# Reading a Nanobody Interface on YjbR

Start with a tryptophan. On the target, the YjbR protein from Actinomycetes, this broad aromatic side chain lies in a strand beside an asparagine from a neighbouring loop. Any binder landing here has to deal with both. Our binder is a nanobody, numbered sequentially along the chain shown. Every structure and binding outcome in this talk is computed, not measured: plausible, but only a prediction.

Target sequence: MGGADAEAFQRMVMDLPEVEEREHANWVSLKVRGKGFCYLAQDGQEVLLKATREEQEALVAENPAAYEVAYTSGRFGWVKVRLAEVPVDELEELVVEAWRLSAPKRLAVAYLAGRG

Starting binder sequence: QVQLQESGGGLVQAGGSLRLSCAASGRTSSLYIFGWFRQAPGKEREFVAAVYLPPGSTYNADSVKGRFTISRDNAKNTVSLQMNSLKPEDTAVYYCAATNSFVARLDRFNYWGQGTQVTVSS

Backbone model:
């Protein structure tokens, strides 16, 4: 029931292979091999998360308190996530998927095979 | 605390080009999206284009796709809108806008310029 927070979010992201975290004035960027897949807002309460267009629609329909359409670009639908409204285990699944969408195929396949 | 000032509007013949600029000043470090909106007489203000500071991508409304290009110059703290192949229906007041939200919706834009008139004659 309890939602996530910035600390839980950053911990789960930093557990992913080859994630590069950088602090900027207005956000924290999280990239894999130069591709951003998540951005943490300055106030630590919201995340911009990469998803497919289909997943973006599903998330917003399922839980509009937690998820909002940020924008769409190509086959991707970026989602604003209110961390406090998302269970930690659900957030982890979304973060791994966002990373997978950005990571090189070989890296993603190797990581996911090892997770079991 | 954030001020936006547009420039570059004017009169142009159909098929012509204009380049709009928007200078941002003040506490710009909290901004996530810059956008251009426009409003024709008697119509609602409508979205034209945006640049999303993370991740750096841009978006254009369908009505201007392929004709307008938004860009940002971080060093000069400016956002520009290159408008090509202009049509009479592009006639409107164009507004620069910015938001401290990740969400690119009209009701989320906190800061607005005064607007610059673009008139496209046939």
């Amino acid at each position: 029931m309890g939602g996530a927070d910035a600390e839980a979010f950053q911990r789960m992201v930093m557990d992913l292979p080859e994630v590069e975290e950088r602090e900027h004035a207005n956000w924290v960027s999280l990239k894999v091999r130069g591709k951003g897949f998540c951005y943490l807002a300055q106030d630590g309460q919201e995340v911009l998360l990469k998803a497919t267009r289909e997943e973006q629609e599903a998330l917003v329909a399922e839980n509009p308190a937690a998820y909002e359409v940020a924008y769409t670009s190509g086959r991707f639908g970026w989602v604003k996530v209110r961390l406090a409204e998302v269970p930690v285990d659900e957030l982890e699944e979304l973060v791994v998927e966002a990373w997978r969408l950005s990571a090189p195929k070989r890296l993603a396949v190797a990581y996911l095979a090892g997770r079991g | 605390q954030v001020q936006l000032q547009e420039s570059g509007g004017g009169l142009v013949q159909a098929g012509g080009s204009l380049r709009l600029s928007c200078a941002a000043s003040g506490r710009t470090s909290s901004l996530y999206i810059f956008g251009w909106f426009r409003q024709a007489p008697g119509k609602e203000r409508e979205f034209v284009a945006a640049v999303y500071l993370p991740p750096g991508s841009t978006y254009n409304a369908d009505s201007v796709k392929g004709r307008f290009t938004i860009s940002r110059d971080n060093a000069k703290n400016t956002v520009s809108l290159q408008m090509n192949s202009l049509k009479p229906e592009d006639t409107a007041v164009y507004y620069c806008a910015a938001t401290n939200s990740f969400v690119a919706r009209l009701d989320r834009f906190n800061y607005w310029g005064q607007g610059t008139q673009v008139t496209v004659s046939s």

In the starting model, binder CDR1 reaches target Asn26, with Tyr32 also covering Trp27. CDR2 lays Leu53, Pro54 and Pro55 across Trp27, Tyr39, Tyr71 and Trp78. In CDR3, Phe102 sits among Tyr39, Ala41, Val47, Leu48 and Lys80, while Arg108 forms a salt bridge with Glu68 but sits close to the like-charged Lys80. Each mutant is built on the current lead, the best design so far.

## Ser30Arg, Leu31Phe, Tyr52Trp, Phe102Tyr

Note on Ser30Arg, Leu31Phe, Tyr52Trp and Phe102Tyr: predicted binding goes down. The starting design remains the current lead. There, Leu31 offers a backbone hydrogen bond to Asn26, Tyr52 rests on Tyr71, and Phe102 fills its largely nonpolar pocket. The model cannot place the mutant reliably, so its new contacts are unreadable. Tyr102 may bring an unwelcome polar group into that pocket, but four substitutions together leave the blame unassigned.

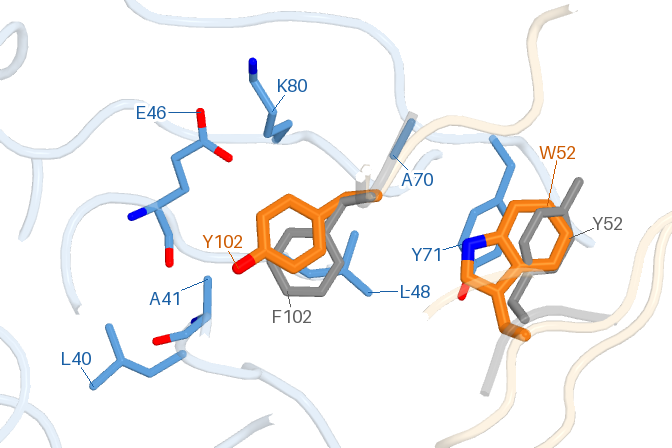
Phe102Tyr and Tyr52Trp laid onto the earlier design's pose, near target Ala41, Leu48, Ala70 and Tyr71; old side chains are gray, new ones orange and target residues blue. Here and below, any dashes link polar atoms that lie close in one sampled model; the text counts only contacts that most of the models share.

## Ser29Thr, Ser57Val, Tyr59His, Arg108Tyr

All told, the Ser29Thr, Ser57Val, Tyr59His, Arg108Tyr variant is predicted to bind the target more strongly, and it becomes the current lead. Tyr108 swaps the salt bridge with Glu68 for a hydrogen bond and packing on the same residue. Val57 now packs on Tyr71, which Ser57 only grazed. Thr29 trades a backbone hydrogen bond for light contact around Asn26, and His59 has no steady partner. Removing a positive charge from beside Lys80 probably helps, though the four changes are not separated.

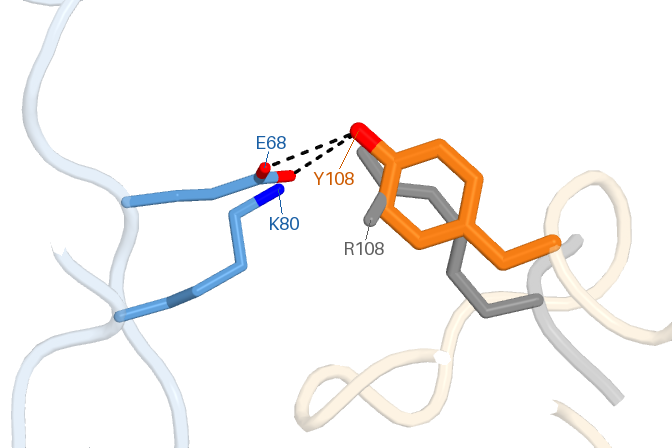
Arg108Tyr beside target Glu68 and Lys80.

## Phe34Tyr

Phe34Tyr in the binder, when compared with the current lead, produces roughly equivalent predicted binding, and is not carried forward. Position 34 is in CDR1, but neither side chain has a steady contact with the target. An added hydroxyl that meets nothing plausibly changes little.

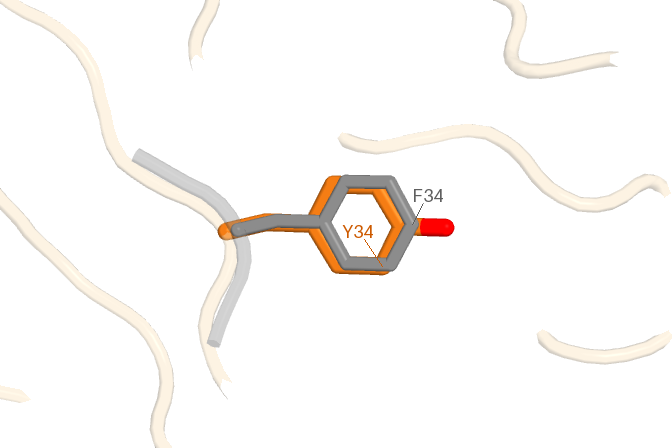
Phe34Tyr, with no target residue close enough to be drawn.

## Ser30His, Phe102Pro

Incorporating Ser30His and Phe102Pro is predicted to reduce affinity greatly, so the lead stands. Ser30 had only brushed Asn26 and Gln42. Phe102 had filled the pocket formed by Tyr39, Ala41, Glu46, Val47, Leu48 and Lys80. The mutant has no dependable modelled placement. Proline has no aromatic ring to fill that pocket, a likely contributor, although His30 changes at the same time.

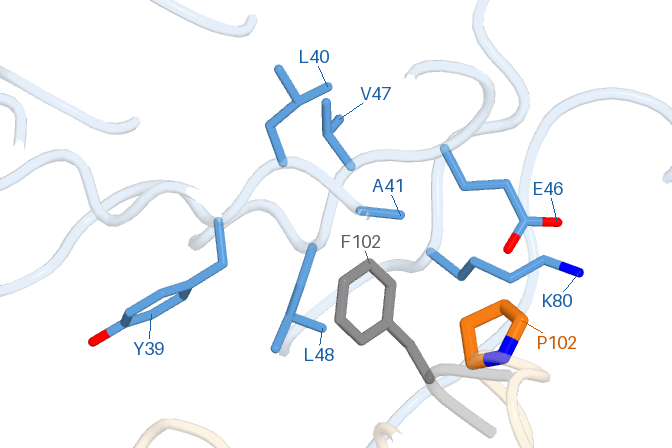
Phe102Pro laid onto the earlier design's pose, near target Tyr39, Ala41, Val47, Leu48 and Lys80.

## Thr29Phe

Ranking Thr29Phe against the target places it far below the current lead in predicted binding; the lead is kept. Thr29 is a small residue in CDR1 that lightly touches Ala25, Asn26 and Gln42. With phenylalanine there, the model loses its firm placement. This is a lone substitution, so the effect belongs to position 29, and the bulk of the new ring is the likeliest problem.

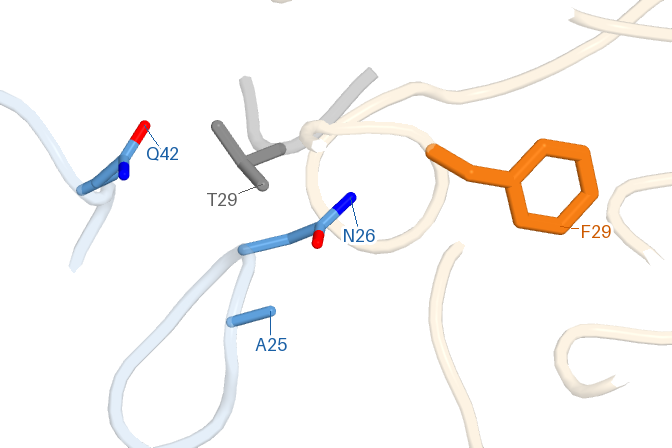
Thr29Phe laid onto the earlier design's pose, near target Ala25, Asn26 and Gln42.

## Tyr32Met, Pro54Trp

If this binder is edited by Tyr32Met and Pro54Trp, it is expected to bind the target less strongly, so the lead does not change. Tyr32 had hydrogen-bonded to the backbone of Asn26 and Gln42 while packing on Asn26, Trp27 and Ala41; Met32 keeps only Trp27. Trp54 adds His24 to the Trp27 and Tyr39 contacts of Pro54, yet Leu53 comes away from Trp27 and Pro55 from Tyr39. Ser30 and Asn100 pick up contacts with Asn26. Perhaps the larger Trp54 crowds its neighbours, but the pair cannot be untangled.

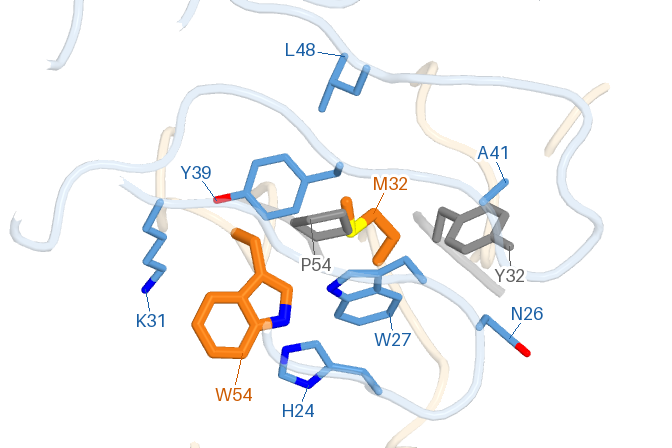
Tyr32Met and Pro54Trp near target His24, Asn26, Trp27 and Tyr39.

## Thr29Tyr

Note on Thr29Tyr: predicted binding goes down, and the lead stays put. Tyr29 gains a backbone hydrogen bond to Asn26, where Thr29 had only light contacts. The gain does not pay off in the prediction. As with phenylalanine here, the size of the ring is a reasonable suspect.

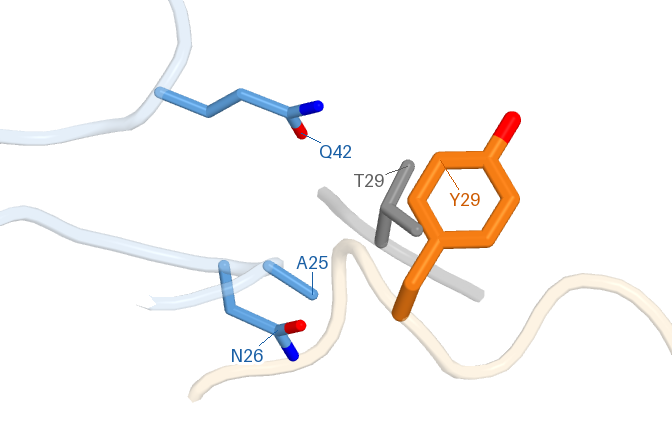
Thr29Tyr near target Ala25, Asn26 and Gln42.

## Thr29Ala, Val103Ile

All told, the Thr29Ala, Val103Ile variant is predicted to bind the target far more weakly, and is set aside. Val103, in CDR3, had packed on Glu68 and Lys80, while Thr29 had lightly touched the Asn26 loop. Neither new residue can be placed with confidence. These are modest changes in size, and the contacts do not explain so large a drop.

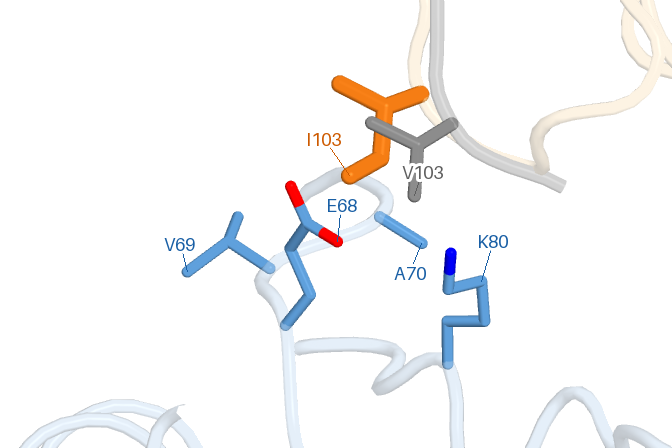
Val103Ile near target Glu68, Val69, Ala70 and Lys80.

## Ser30Arg, Leu53Gly

Ser30Arg and Leu53Gly in the binder, when compared with the current lead, produce much looser predicted binding; the lead holds. Leu53, in CDR2, had covered Trp27, and Ser30 had skimmed Asn26 and Gln42. The mutant's pose is not trustworthy. Glycine has no side chain to cover the tryptophan, which probably costs something, but Arg30 may share the blame.

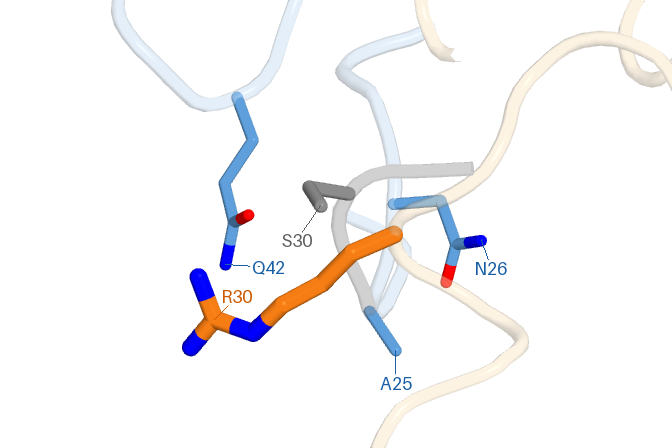
Ser30Arg laid onto the earlier design's pose, near target Ala25, Asn26 and Gln42.

## Phe102Leu

Incorporating Phe102Leu is predicted to reduce affinity greatly, and the lead is unchanged. This time position 102 changes alone. Phe102 had packed against Tyr39, Ala41, Glu46, Val47, Leu48 and Lys80; with leucine, the model finds no reliable placement. Leucine is nonpolar too, so greasiness alone seems not to be enough: the pocket appears to need the aromatic ring.

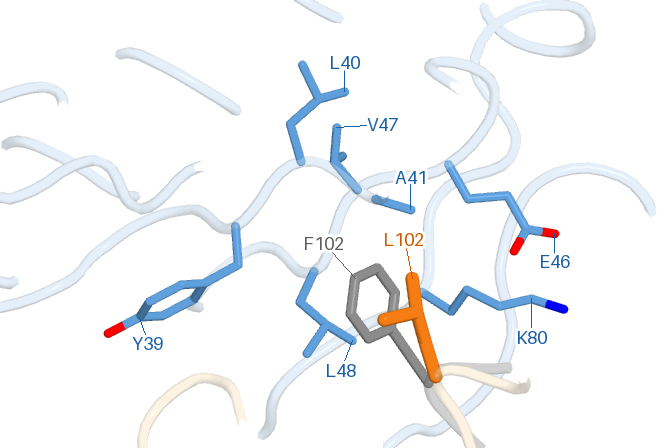
Phe102Leu near target Tyr39, Ala41, Val47, Leu48 and Lys80.

## Thr28Glu

Ranking Thr28Glu against the target places it above the current lead in predicted binding, and it takes over as lead. On paper this is a surprise. Thr28 had a backbone hydrogen bond to Asn26, and Glu28 has no steady target contact. Leu31 loses its backbone hydrogen bond to Asn26 as well, while Ser30 gains packing there. The listed contacts do not explain the improvement.

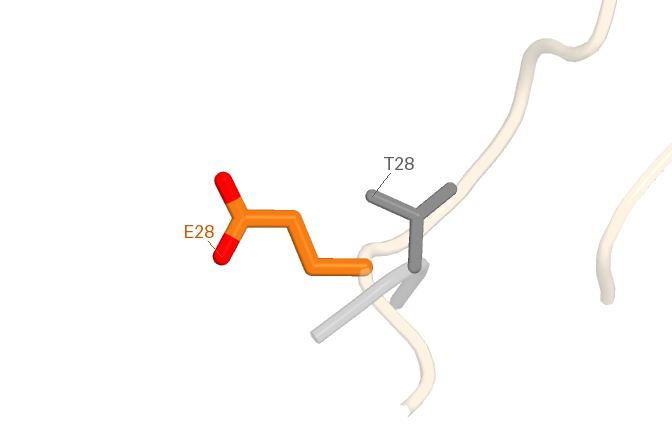
Thr28Glu, with no target residue close enough to be drawn.

## Thr29Asp, Leu31Phe, Tyr32Ile, His59Tyr

If this binder is edited by Thr29Asp, Leu31Phe, Tyr32Ile and His59Tyr, it is expected to bind the target less strongly, and the lead remains. Tyr32 had gripped Asn26, Trp27 and Ala41; Ile32 only skims Asn26 and Trp27. Asp29 loses even the light touch of Thr29, Phe31 touches as lightly as Leu31 did, and position 59 stays without a steady contact. Ser30 and Asn100 gain hydrogen bonds to Asn26. Thinner cover from residue 32 may matter, but four changes arrive together.

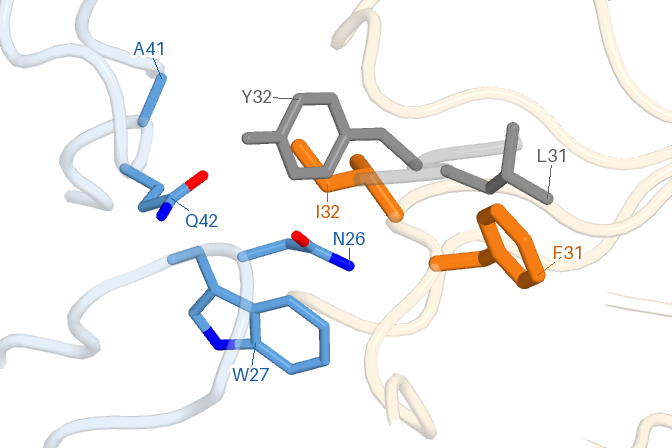
Tyr32Ile and Leu31Phe near target Asn26, Trp27, Ala41 and Gln42.

## Pro54Leu, Pro55Val, Val103Arg, Tyr108Leu

Note on Pro54Leu, Pro55Val, Val103Arg and Tyr108Leu: predicted binding goes down sharply, and the lead stays. The two prolines had covered Trp27, Tyr39 and Tyr71, while Val103 and Tyr108 had engaged Glu68. No new contact can be read with confidence. Leucine's side chain cannot replace Tyr108's hydrogen bond to Glu68, one plausible loss among four.

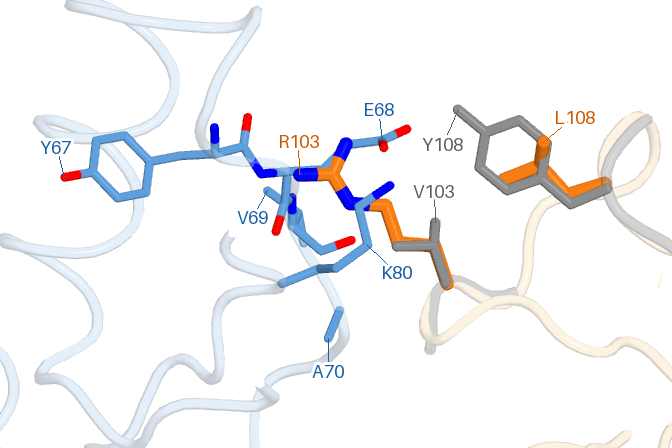
Val103Arg and Tyr108Leu laid onto the earlier design's pose, near target Glu68, Val69 and Lys80.

## Val57Ala

All told, the Val57Ala variant is predicted to bind the target about as well as the lead, which is retained. Both valine and the smaller alanine pack on Tyr71 from CDR2. A small nonpolar side chain seems to be enough here.

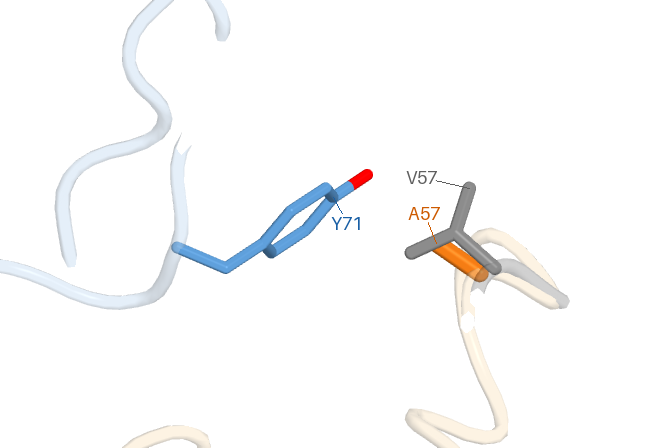
Val57Ala beside target Tyr71.

## Tyr32Phe, His59Gln, Phe102Trp, Tyr108Gln

Tyr32Phe, His59Gln, Phe102Trp and Tyr108Gln in the binder, when compared with the current lead, produce much looser predicted binding, so nothing is carried forward. Phe32 keeps its packing but not the side-chain hydrogen bond. Trp102 still sits in the pocket, gaining Tyr39 and losing Val47. Gln59 lightly touches Tyr71 and Thr72, and Thr29 gains a backbone hydrogen bond to Asn26. Gln108, however, loses Glu68 altogether. Losing tyrosine's ring there is a likely cost, not a proven cause.

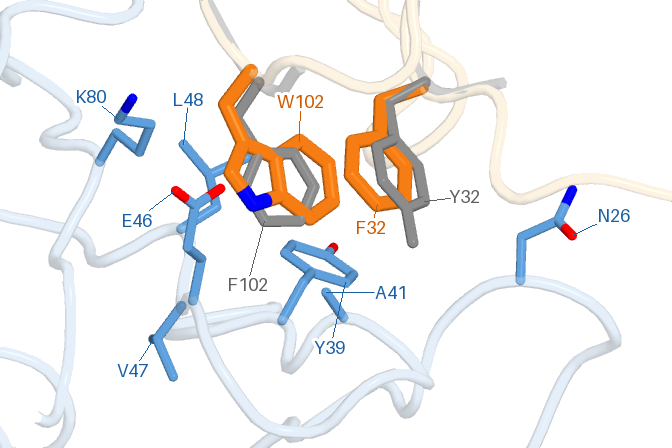
Phe102Trp and Tyr32Phe near target Asn26, Tyr39, Ala41, Val47, Leu48 and Lys80.

## Leu53Pro, Phe102Trp, Val103Leu, Tyr108Ile

Incorporating Leu53Pro, Phe102Trp, Val103Leu and Tyr108Ile is predicted to reduce affinity greatly; the lead survives. The four original residues had covered Trp27, the Phe102 pocket, and Glu68 with Lys80. The model offers no firm replacement contacts. Isoleucine's side chain cannot hydrogen-bond to Glu68 as Tyr108 does, but no single change can be held responsible.

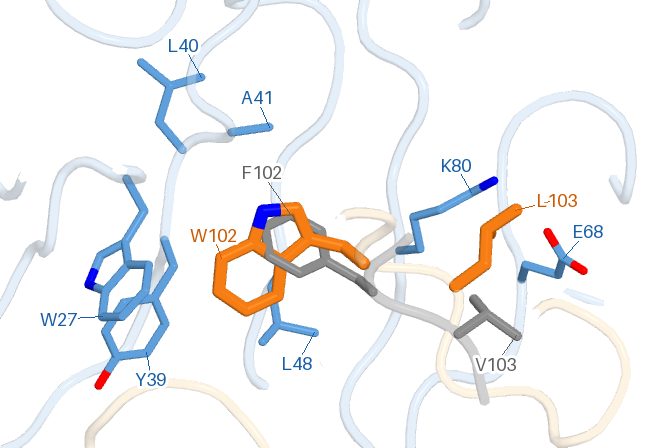
Phe102Trp and Val103Leu laid onto the earlier design's pose, near target Tyr39, Ala41, Leu48, Glu68 and Lys80.

## Tyr32Leu, Phe34Tyr

Ranking Tyr32Leu with Phe34Tyr against the target places the pair above the current lead in predicted binding, and it becomes the new lead. Leu32 gives up Tyr32's hydrogen bond and Ala41 contact but still packs on Asn26 and Trp27. Tyr34 again has no steady contact. Elsewhere, Leu31 regains its backbone hydrogen bond to Asn26, Tyr52 packs on Ala70, and Ser101 hydrogen-bonds to Glu46, while Ser30 lets go of Asn26. Phe34Tyr alone made little difference on an earlier lead, which hints that Leu32 matters more, without proving it.

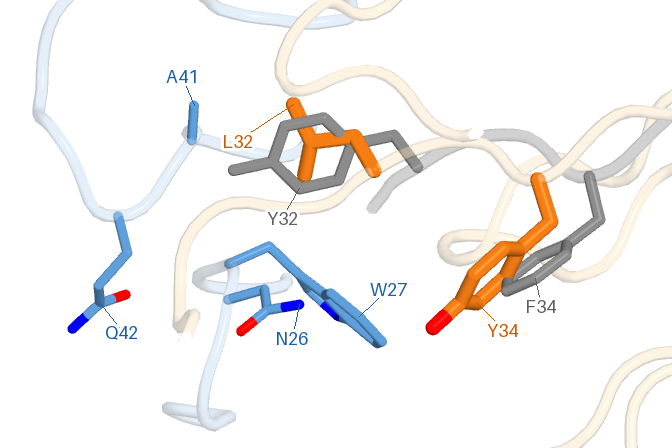
Tyr32Leu and Phe34Tyr near target Asn26, Trp27, Ala41 and Gln42.

## Pro54Lys, Tyr108Phe

If this binder is edited by Pro54Lys and Tyr108Phe, it is expected to bind the target far less strongly, and the lead is kept. Pro54 had packed on Trp27 and Tyr39, and Tyr108 had both packed on and hydrogen-bonded to Glu68. The mutant has no dependable pose. Phe108 keeps the ring but lacks the hydroxyl, a plausible weakness, though Lys54 is changed too.

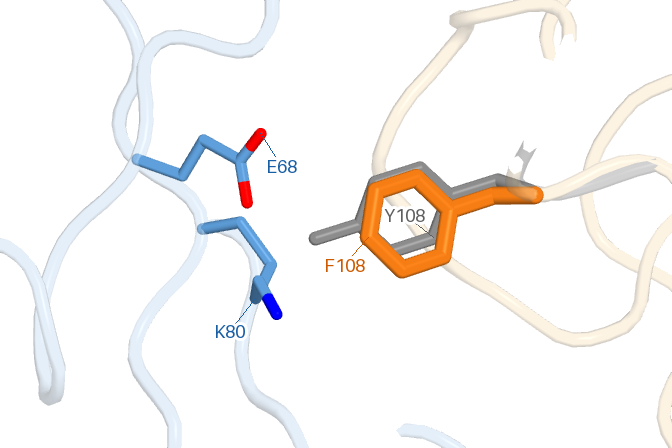
Tyr108Phe laid onto the earlier design's pose, near target Glu68 and Lys80.

## The Final Design

The overall best is the Tyr32Leu, Phe34Tyr mutant, which also carries Thr28Glu, Ser29Thr, Ser57Val, Tyr59His and Arg108Tyr. It is predicted to bind far more strongly than the starting design.

Final binder sequence: QVQLQESGGGLVQAGGSLRLSCAASGRETSLLIYGWFRQAPGKEREFVAAVYLPPGVTHNADSVKGRFTISRDNAKNTVSLQMNSLKPEDTAVYYCAATNSFVARLDYFNYWGQGTQVTVSS

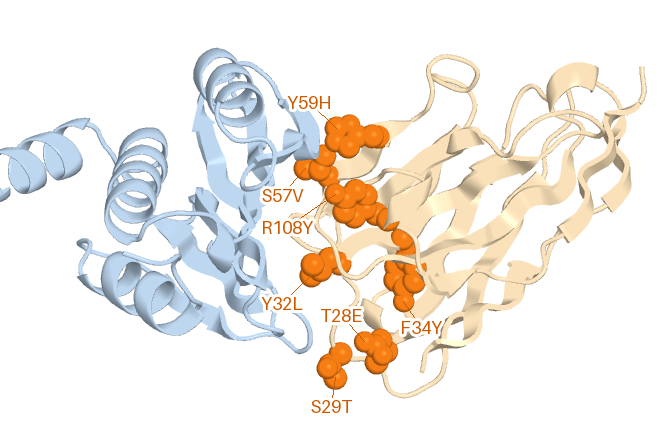
The whole final complex, with the target pale blue, the binder pale orange, and side chains that differ from the start shown as orange spheres.

## What This Target Wants from a Binder

The predictions favor phenylalanine at binder position 102, in the pocket around Ala41, Val47 and Leu48. Leucine fails there alone; tyrosine, proline and tryptophan fail in company. At 108 they favor tyrosine, which both packs on and hydrogen-bonds to Glu68. Leucine, glutamine, isoleucine and phenylalanine all sit in losing combinations.

Across Trp27, Tyr39 and Tyr71, the favored surface is nonpolar and compact: Leu53, Pro54, Pro55 and a small residue at 57, where valine and alanine look interchangeable. Leu32 suits Asn26 and Trp27, although it was tested only with Tyr34. Val103 is best left alone, as every replacement belongs to a losing group.

Near Asn26, keep position 29 small and polar: phenylalanine and tyrosine each lose there alone. Avoid arginine or histidine at 30, with the caution that neither was tested alone. Glu28 is favored for reasons the contacts do not show, a useful reminder that a contact list is not the whole story.